Side-chain replacements in a nanobody against a GFA family protein

The target was a GFA family protein from Alphaproteobacteria, possibly a single domain of it.

Target sequence: MKGDLTGSCLCGAVRYTLRDGFRFRPYACHCTDCQTRTGSAFSEHMLFARQDLRIEGELDSGLYNQPSGAVSTIWGCARCKVRIFAESDQRDGFASLRCGTLDRSAEVVPAAHLWVSSKQAWLTLPDGVPALSEQPRT

Starting nanobody: EVQLVESGGGQVETGGSLRLSCQASGSNFSDYELAWFRQRPGKEREFVATISASDDSPTYGSSVKGRFTISRDNAKSTVYLQMNSLKPEDTAVYYCYAISLLYFSWGQGTQVTVSS

Modelled complex:
């Protein structure tokens, strides 16, 4: 997806614009934490440069201590609690967008599936799209 | 995994030009999305330019569009940033960034100083 993007929470109290800039391809995460957070089989995320996000409306935050020792700050609408994005203290200057909040969410196509070791068994993944049992290590 | 080394920084007068290079070592260079970021004194790291792995299409930050050009040479495992019409506000440490599905890496940075 190229060009400026827009999105919102469910209730409309939070809206955002993401300027065109650095973006890494969307991915689907099948880990059990993502299943718990979404109440769904997986979540969709896209990494972006934090400076490109302009957001209006009141947000709440929560902290999540990853097993790696990284601390994530989860940002969502203060009214309806829909998550918009998250930041990690180990990826300064970047954030991860919850792709379902995009106005153009129907155009999102995951370029990879992560944590398929905990993927719900009924899901059939597309041929030719990378599927990783866990998250890549660096 | 990939290791990145920037070069080409230095001091230049306003209106001048510099070309930054980022040499990658490791396998599968053509699979990486490549980008340049910069950190101006006292500010957070900011996006400068990126070039797509799939079709080499570039995207630029608004403050550099029209003045900077990103390019890549997969045969040499190198990404470039041509910087023209430089301004004092372009003074920063410039960082190369590479990301794939498996790995990401930052270079160590190269200083660019634009004097008035």

The site spanned the target's loop and strand from Asp20 to Tyr27, along with Lys2, Leu47, Arg91, Phe94 and residues nearer the C-terminus. Numbering is sequential along each chain and follows no antibody scheme. All structures and binding effects were predicted by a model, and experiments might disagree. Each mutant was compared with its parent, the best design up to that point.

1. Replacing threonine 50 with tyrosine in CDR2 was predicted to be severely damaging. The threonine had rested against target Phe22, and the mutant could not be placed reliably on the target. A bulky ring probably did not fit there.

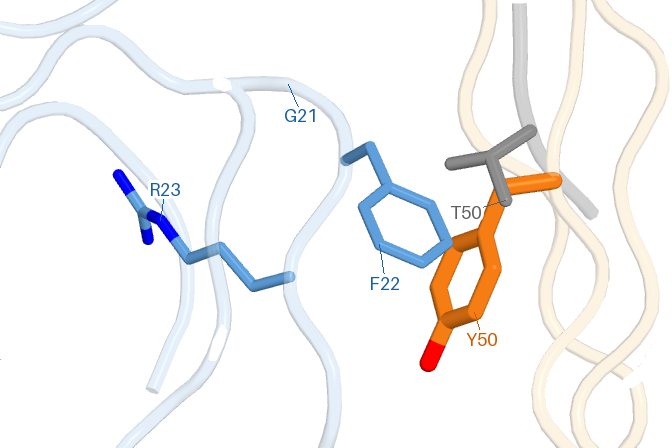
Threonine 50 to tyrosine near target Gly21, Phe22 and Arg23, with the old side chain gray, the new one orange and target residues blue. Each close-up shows one of several predicted models, with close polar atoms joined by dashes; the description keeps to bonds found in a majority of the models.

2. With threonine 50 changed to glycine, predicted binding was greatly reduced. Glycine offered target Phe22 no side chain, and no dependable complex emerged. Since both a larger and a smaller residue fared badly, threonine's size or strand-favoring shape seemed to matter.

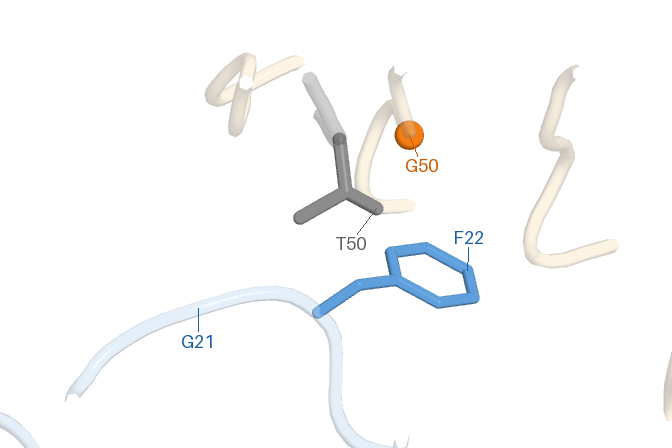
Threonine 50 to glycine, with target Gly21 and Phe22.

3. The CDR3 mutant serine 100 to phenylalanine was predicted to bind far worse. The serine had only grazed target Phe24, and the mutant's position on the target was uncertain. The ring may have crowded the interface or reshaped the loop.

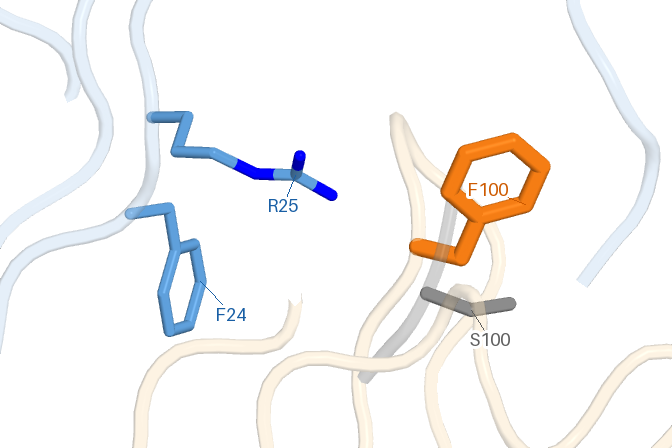
Serine 100 to phenylalanine beside target Phe24 and Arg25.

4. Glutamate 33 to tyrosine, in CDR1, was far inferior by the score. The glutamate had lain against target Phe24 and formed a salt bridge with target Arg25. No reliable binding mode was found with tyrosine, plausibly because it removed the charge while adding bulk.

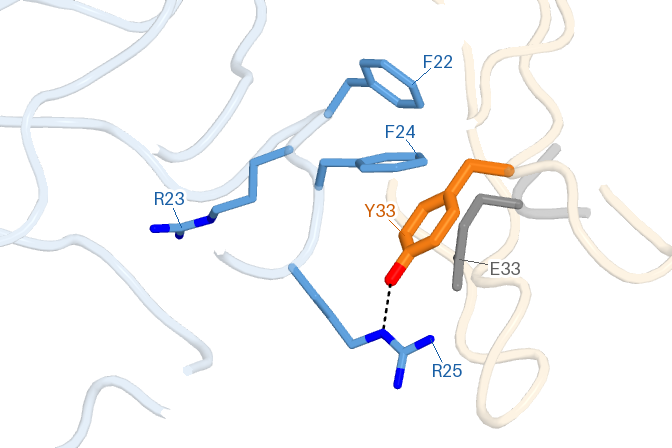
Glutamate 33 to tyrosine, with target Phe22, Arg23, Phe24 and Arg25.

5. Phenylalanine 104 to histidine, in CDR3, was predicted to be tolerated, with essentially no change, and the parent was retained. The phenylalanine had touched target Arg91 and Thr138, whereas histidine kept only Thr138. The ring's contact with the arginine apparently contributed little.

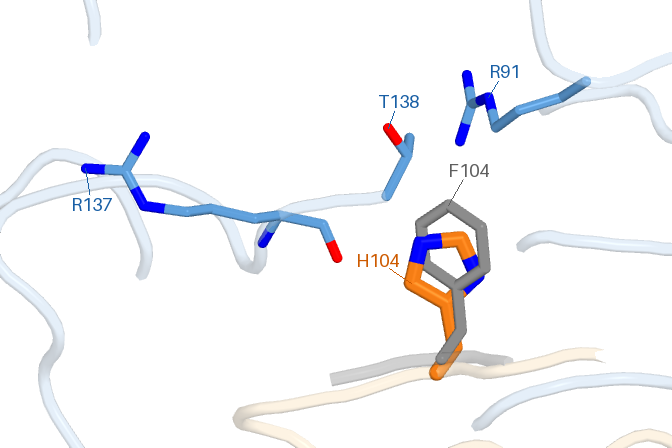
Phenylalanine 104 to histidine near target Arg91, Arg137 and Thr138.

6. Two CDR3 replacements, tyrosine 97 to serine and serine 100 to threonine, together reduced predicted binding sharply. The tyrosine had contacted target Phe22 and Phe94, while the serine only brushed target Phe24. The mutant gave no trustworthy complex. Loss of the aromatic ring was the likelier cause, although the replacements were not separated.

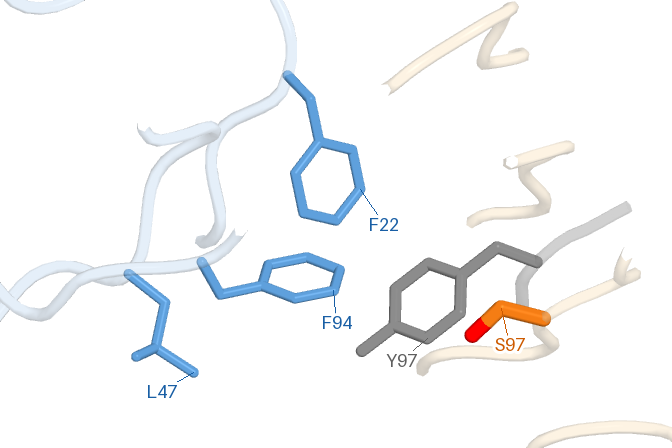
Tyrosine 97 to serine, with target Phe22, Leu47 and Phe94.

7. Leucine 101 to phenylalanine, in CDR3, was predicted to be advantageous, and this mutant became the parent. The leucine had touched target Phe24, Ala112 and Pro130. Phenylalanine kept Phe24 and Ala112, left Pro130, and reached target Arg25, Tyr27 and Ala111. Its broad, flat ring probably covered this largely nonpolar patch more fully.

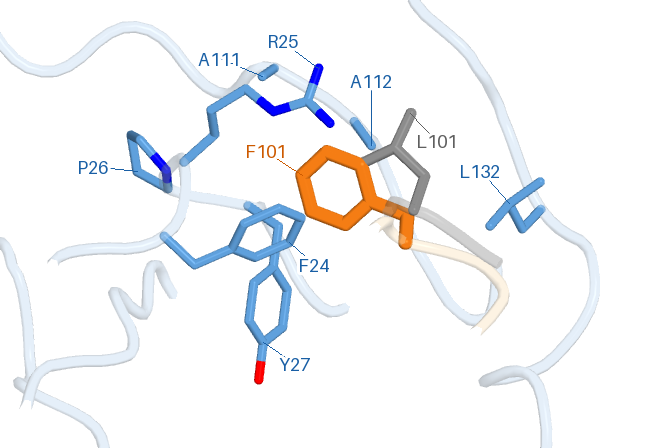
Leucine 101 to phenylalanine among target Phe24, Arg25, Tyr27, Ala111 and Ala112.

8. Changing isoleucine 99 to tryptophan in CDR3 gave a mutant predicted to bind much worse. The isoleucine had sat against target Phe22 and Phe24, and the tryptophan mutant could not be positioned with confidence. The indole was presumably too large for that space.

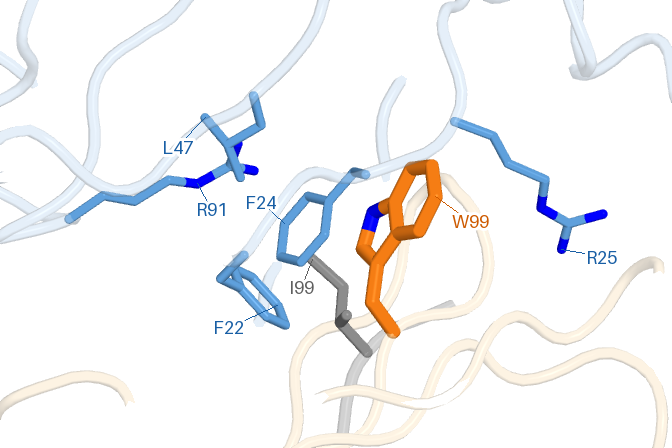
Isoleucine 99 to tryptophan near target Phe22, Phe24, Leu47 and Arg91.

9. Alanine 35 to threonine, in CDR1, was predicted to be highly damaging. The alanine's methyl group had touched target Phe22, but threonine made no lasting contact with the target. Binder Asp55 gained a salt bridge with target Lys2, which suggested that the branched side chain had pushed the nanobody into a different position.

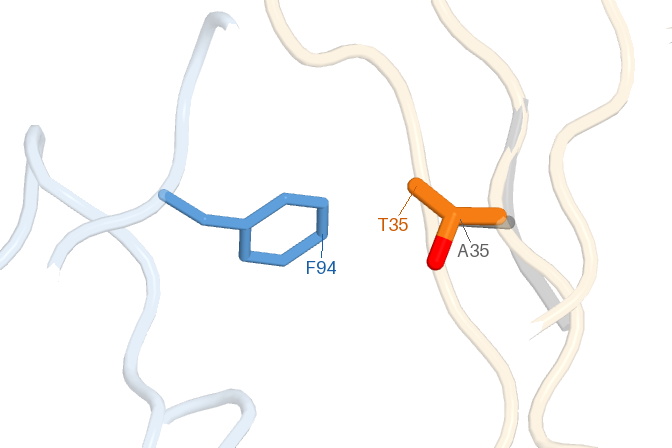
Alanine 35 to threonine, with target Phe94 and the old binder superimposed on the new pose.

10. Phenylalanine 101 to serine combined with tyrosine 103 to arginine, both in CDR3, was far inferior by the score. The phenylalanine had covered the target patch around Phe24, Tyr27 and Ala112, while the tyrosine had no persistent target contact. The resulting complex was too uncertain to interpret. Removing the ring at 101 probably hurt, but an effect of the arginine could not be excluded.

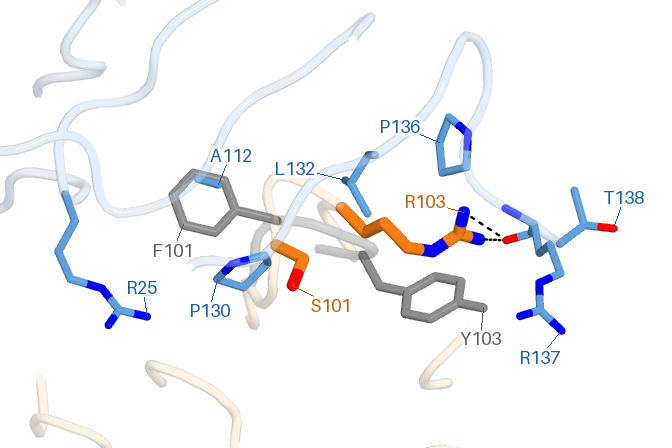
Phenylalanine 101 to serine and tyrosine 103 to arginine, with target Arg25, Ala112, Leu132 and Pro136.

11. Glutamate 33 to aspartate improved predicted binding and was carried forward with Phe101. Aspartate preserved both the contact with target Phe24 and the salt bridge with target Arg25, while binder Ile99 lost touch with target Phe22. These contacts did not explain the gain, though a shorter, less flexible acid may have held the bridge more easily.

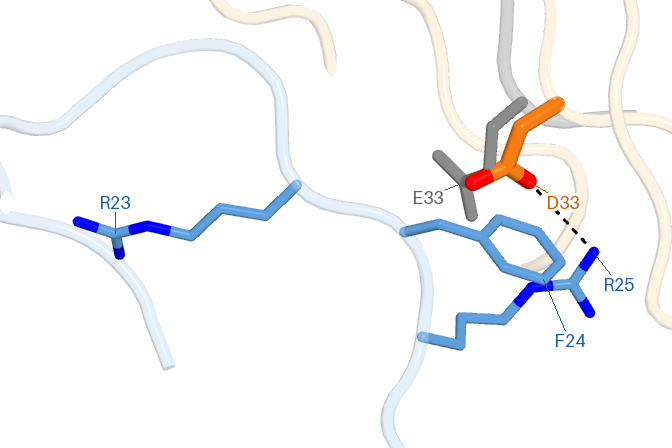
Glutamate 33 to aspartate beside target Arg23, Phe24 and Arg25.

12. The double mutant of serine 57 to glutamate, in CDR2, and isoleucine 99 to aspartate was predicted to bind far worse. Glutamate replaced a hydrogen bond to target Lys2 with a salt bridge. Aspartate stayed against target Phe24 and formed another with target Arg91. The cost of burying a charge at 99 may have outweighed these pairings, but neither replacement was tested alone.

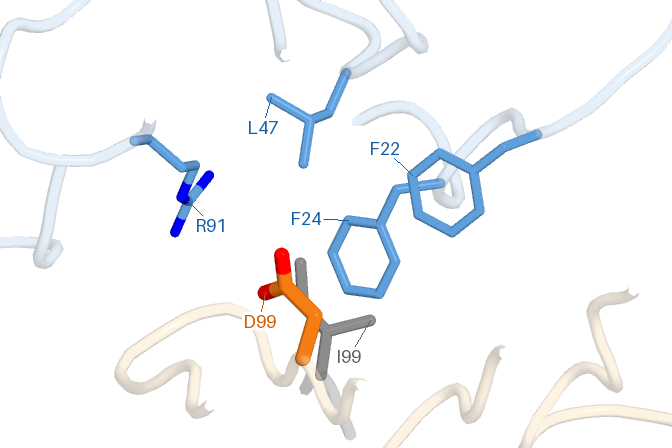
Isoleucine 99 to aspartate, with target Phe22, Phe24, Leu47 and Arg91.

13. For tyrosine 97 to asparagine, predicted binding was greatly reduced. The tyrosine had engaged target Phe22 and Phe94, whereas asparagine only skimmed Phe94. Binder Ile99 picked up target Phe22, Leu47 and Phe94, but binder Asp31, Ala35 and Ser57 lost their contacts with target Arg25, Phe22 and Lys2, respectively. The interface seemed to have shifted around the gap left by the ring.

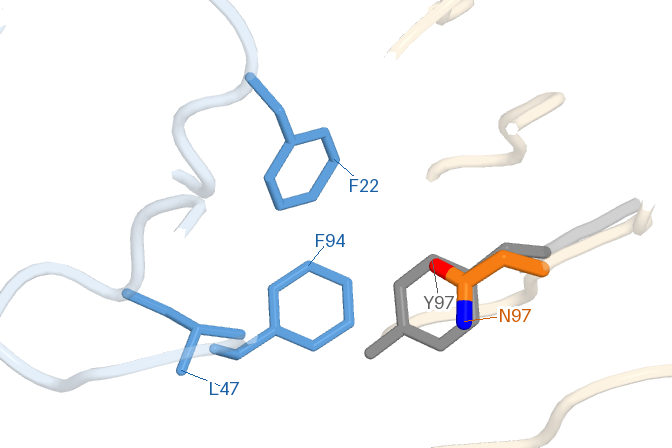
Tyrosine 97 to asparagine near target Phe22, Leu47 and Phe94.

14. Tyrosine 97 to leucine was inferior by the score. Leucine still touched target Phe22 and Phe94, and binder Ile99 and Phe104 gained contacts with Phe22 and Phe94, respectively. The loss was milder than with asparagine, suggesting that nonpolar bulk did part of the job and an aromatic ring did it better.

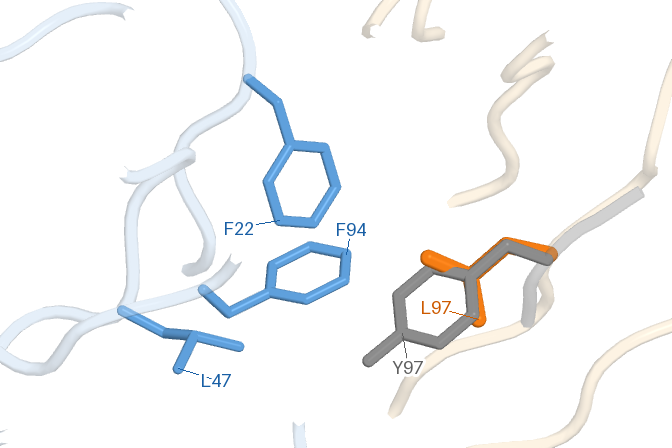
Tyrosine 97 to leucine, with target Phe22, Leu47 and Phe94.

15. Isoleucine 99 to threonine was predicted to be strongly damaging. Both residues contacted target Phe24, so the contacts alone did not account for the loss. Threonine is similarly branched but smaller and more polar, and its hydroxyl may have been poorly suited to the aromatic surroundings.

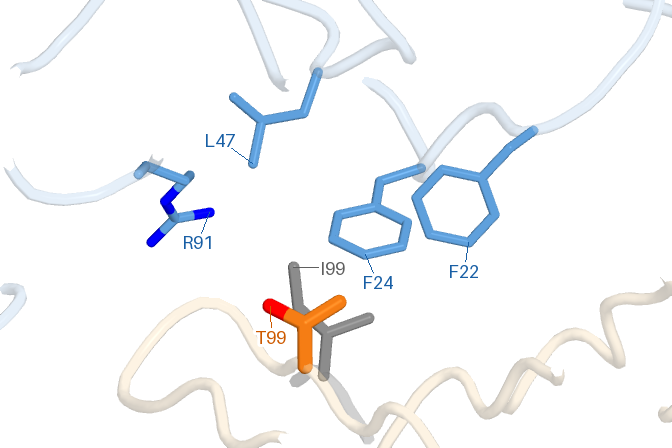
Isoleucine 99 to threonine beside target Phe22, Phe24, Leu47 and Arg91.

16. Serine 100 to threonine together with phenylalanine 104 to aspartate was superior by the score, and both replacements entered the parent. Threonine, like serine, only grazed target Phe24. Aspartate turned a simple contact with target Arg91 into a salt bridge. That charge pairing was a plausible source of the gain, although its share was not isolated.

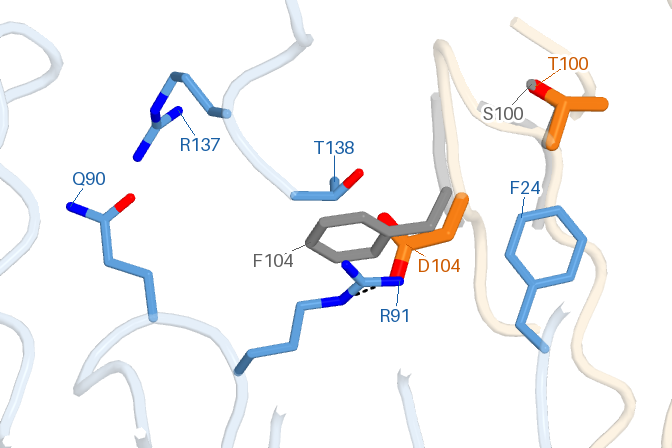
Phenylalanine 104 to aspartate and serine 100 to threonine, with target Phe24, Gln90 and Arg91.

17. Returning phenylalanine 101 to leucine reduced predicted binding. Leucine kept target Phe24 and Ala112 and regained Pro130, but gave up Arg25, Tyr27, Ala111 and Leu114. Binder Asp31 also lost its backbone hydrogen bond to target Arg25, while binder Ile99 recovered target Phe22. The reversal supported the value of the ring in a second sequence background.

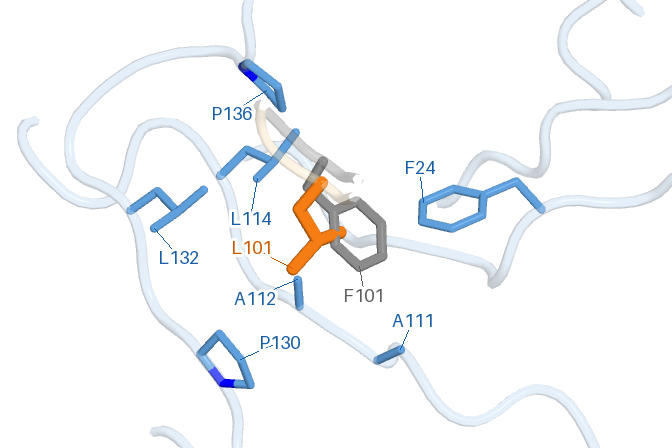
Phenylalanine 101 to leucine among target Phe24, Ala111, Ala112, Leu114 and Pro130.

18. Aspartate 33 to tyrosine with isoleucine 99 to tyrosine was predicted to bind far worse. Both original residues had touched target Phe24, and the aspartate had paired with target Arg25. The mutant had no well-defined placement. Either replacement could have been responsible, since a large aromatic residue at each position had already fared badly alone.

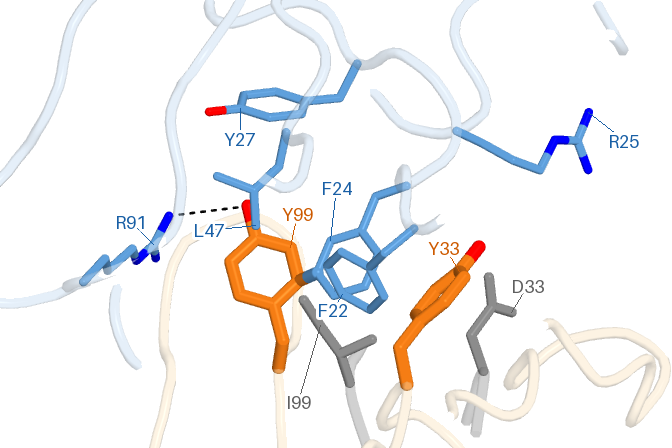
Isoleucine 99 to tyrosine and aspartate 33 to tyrosine, with target Phe22, Phe24, Arg25 and Arg91.

The best design was mutant 16, which carried glutamate 33 to aspartate, serine 100 to threonine, leucine 101 to phenylalanine and phenylalanine 104 to aspartate. It was predicted to bind far better than the starting nanobody, and its interface was modelled with confidence.

Final nanobody: EVQLVESGGGQVETGGSLRLSCQASGSNFSDYDLAWFRQRPGKEREFVATISASDDSPTYGSSVKGRFTISRDNAKSTVYLQMNSLKPEDTAVYYCYAITFLYDSWGQGTQVTVSS

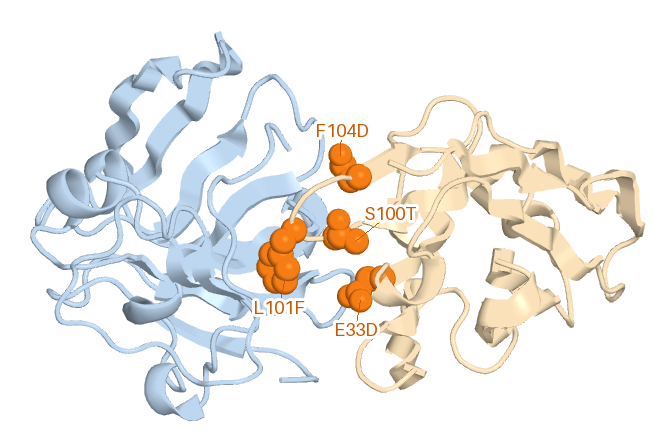
The final complex, with the target pale blue, the binder pale orange and the side chains that differ from the start as orange spheres.

Overall, the predictions favored a close-fitting nonpolar core over target Phe22, Phe24 and Phe94. In the binder, this meant tyrosine at 97, isoleucine at 99 and phenylalanine at 101, the last reaching toward target Tyr27, Ala112 and Leu114. Framework Phe37, Phe47 and Trp106 also contributed contacts but were never varied. Acidic binder residues were favored opposite the target's arginines: aspartate at 33 for Arg25 and, with less direct evidence, aspartate at 104 for Arg91. Binder positions 35, 50 and 100 did best with small residues, namely alanine at 35, threonine at 50 and serine or threonine at 100. The predictions argued against large rings at 33, 50, 99 and 100, glycine at 50, threonine at 35, and smaller or more polar substitutes at 97, 99 and 101, even where a new salt bridge formed.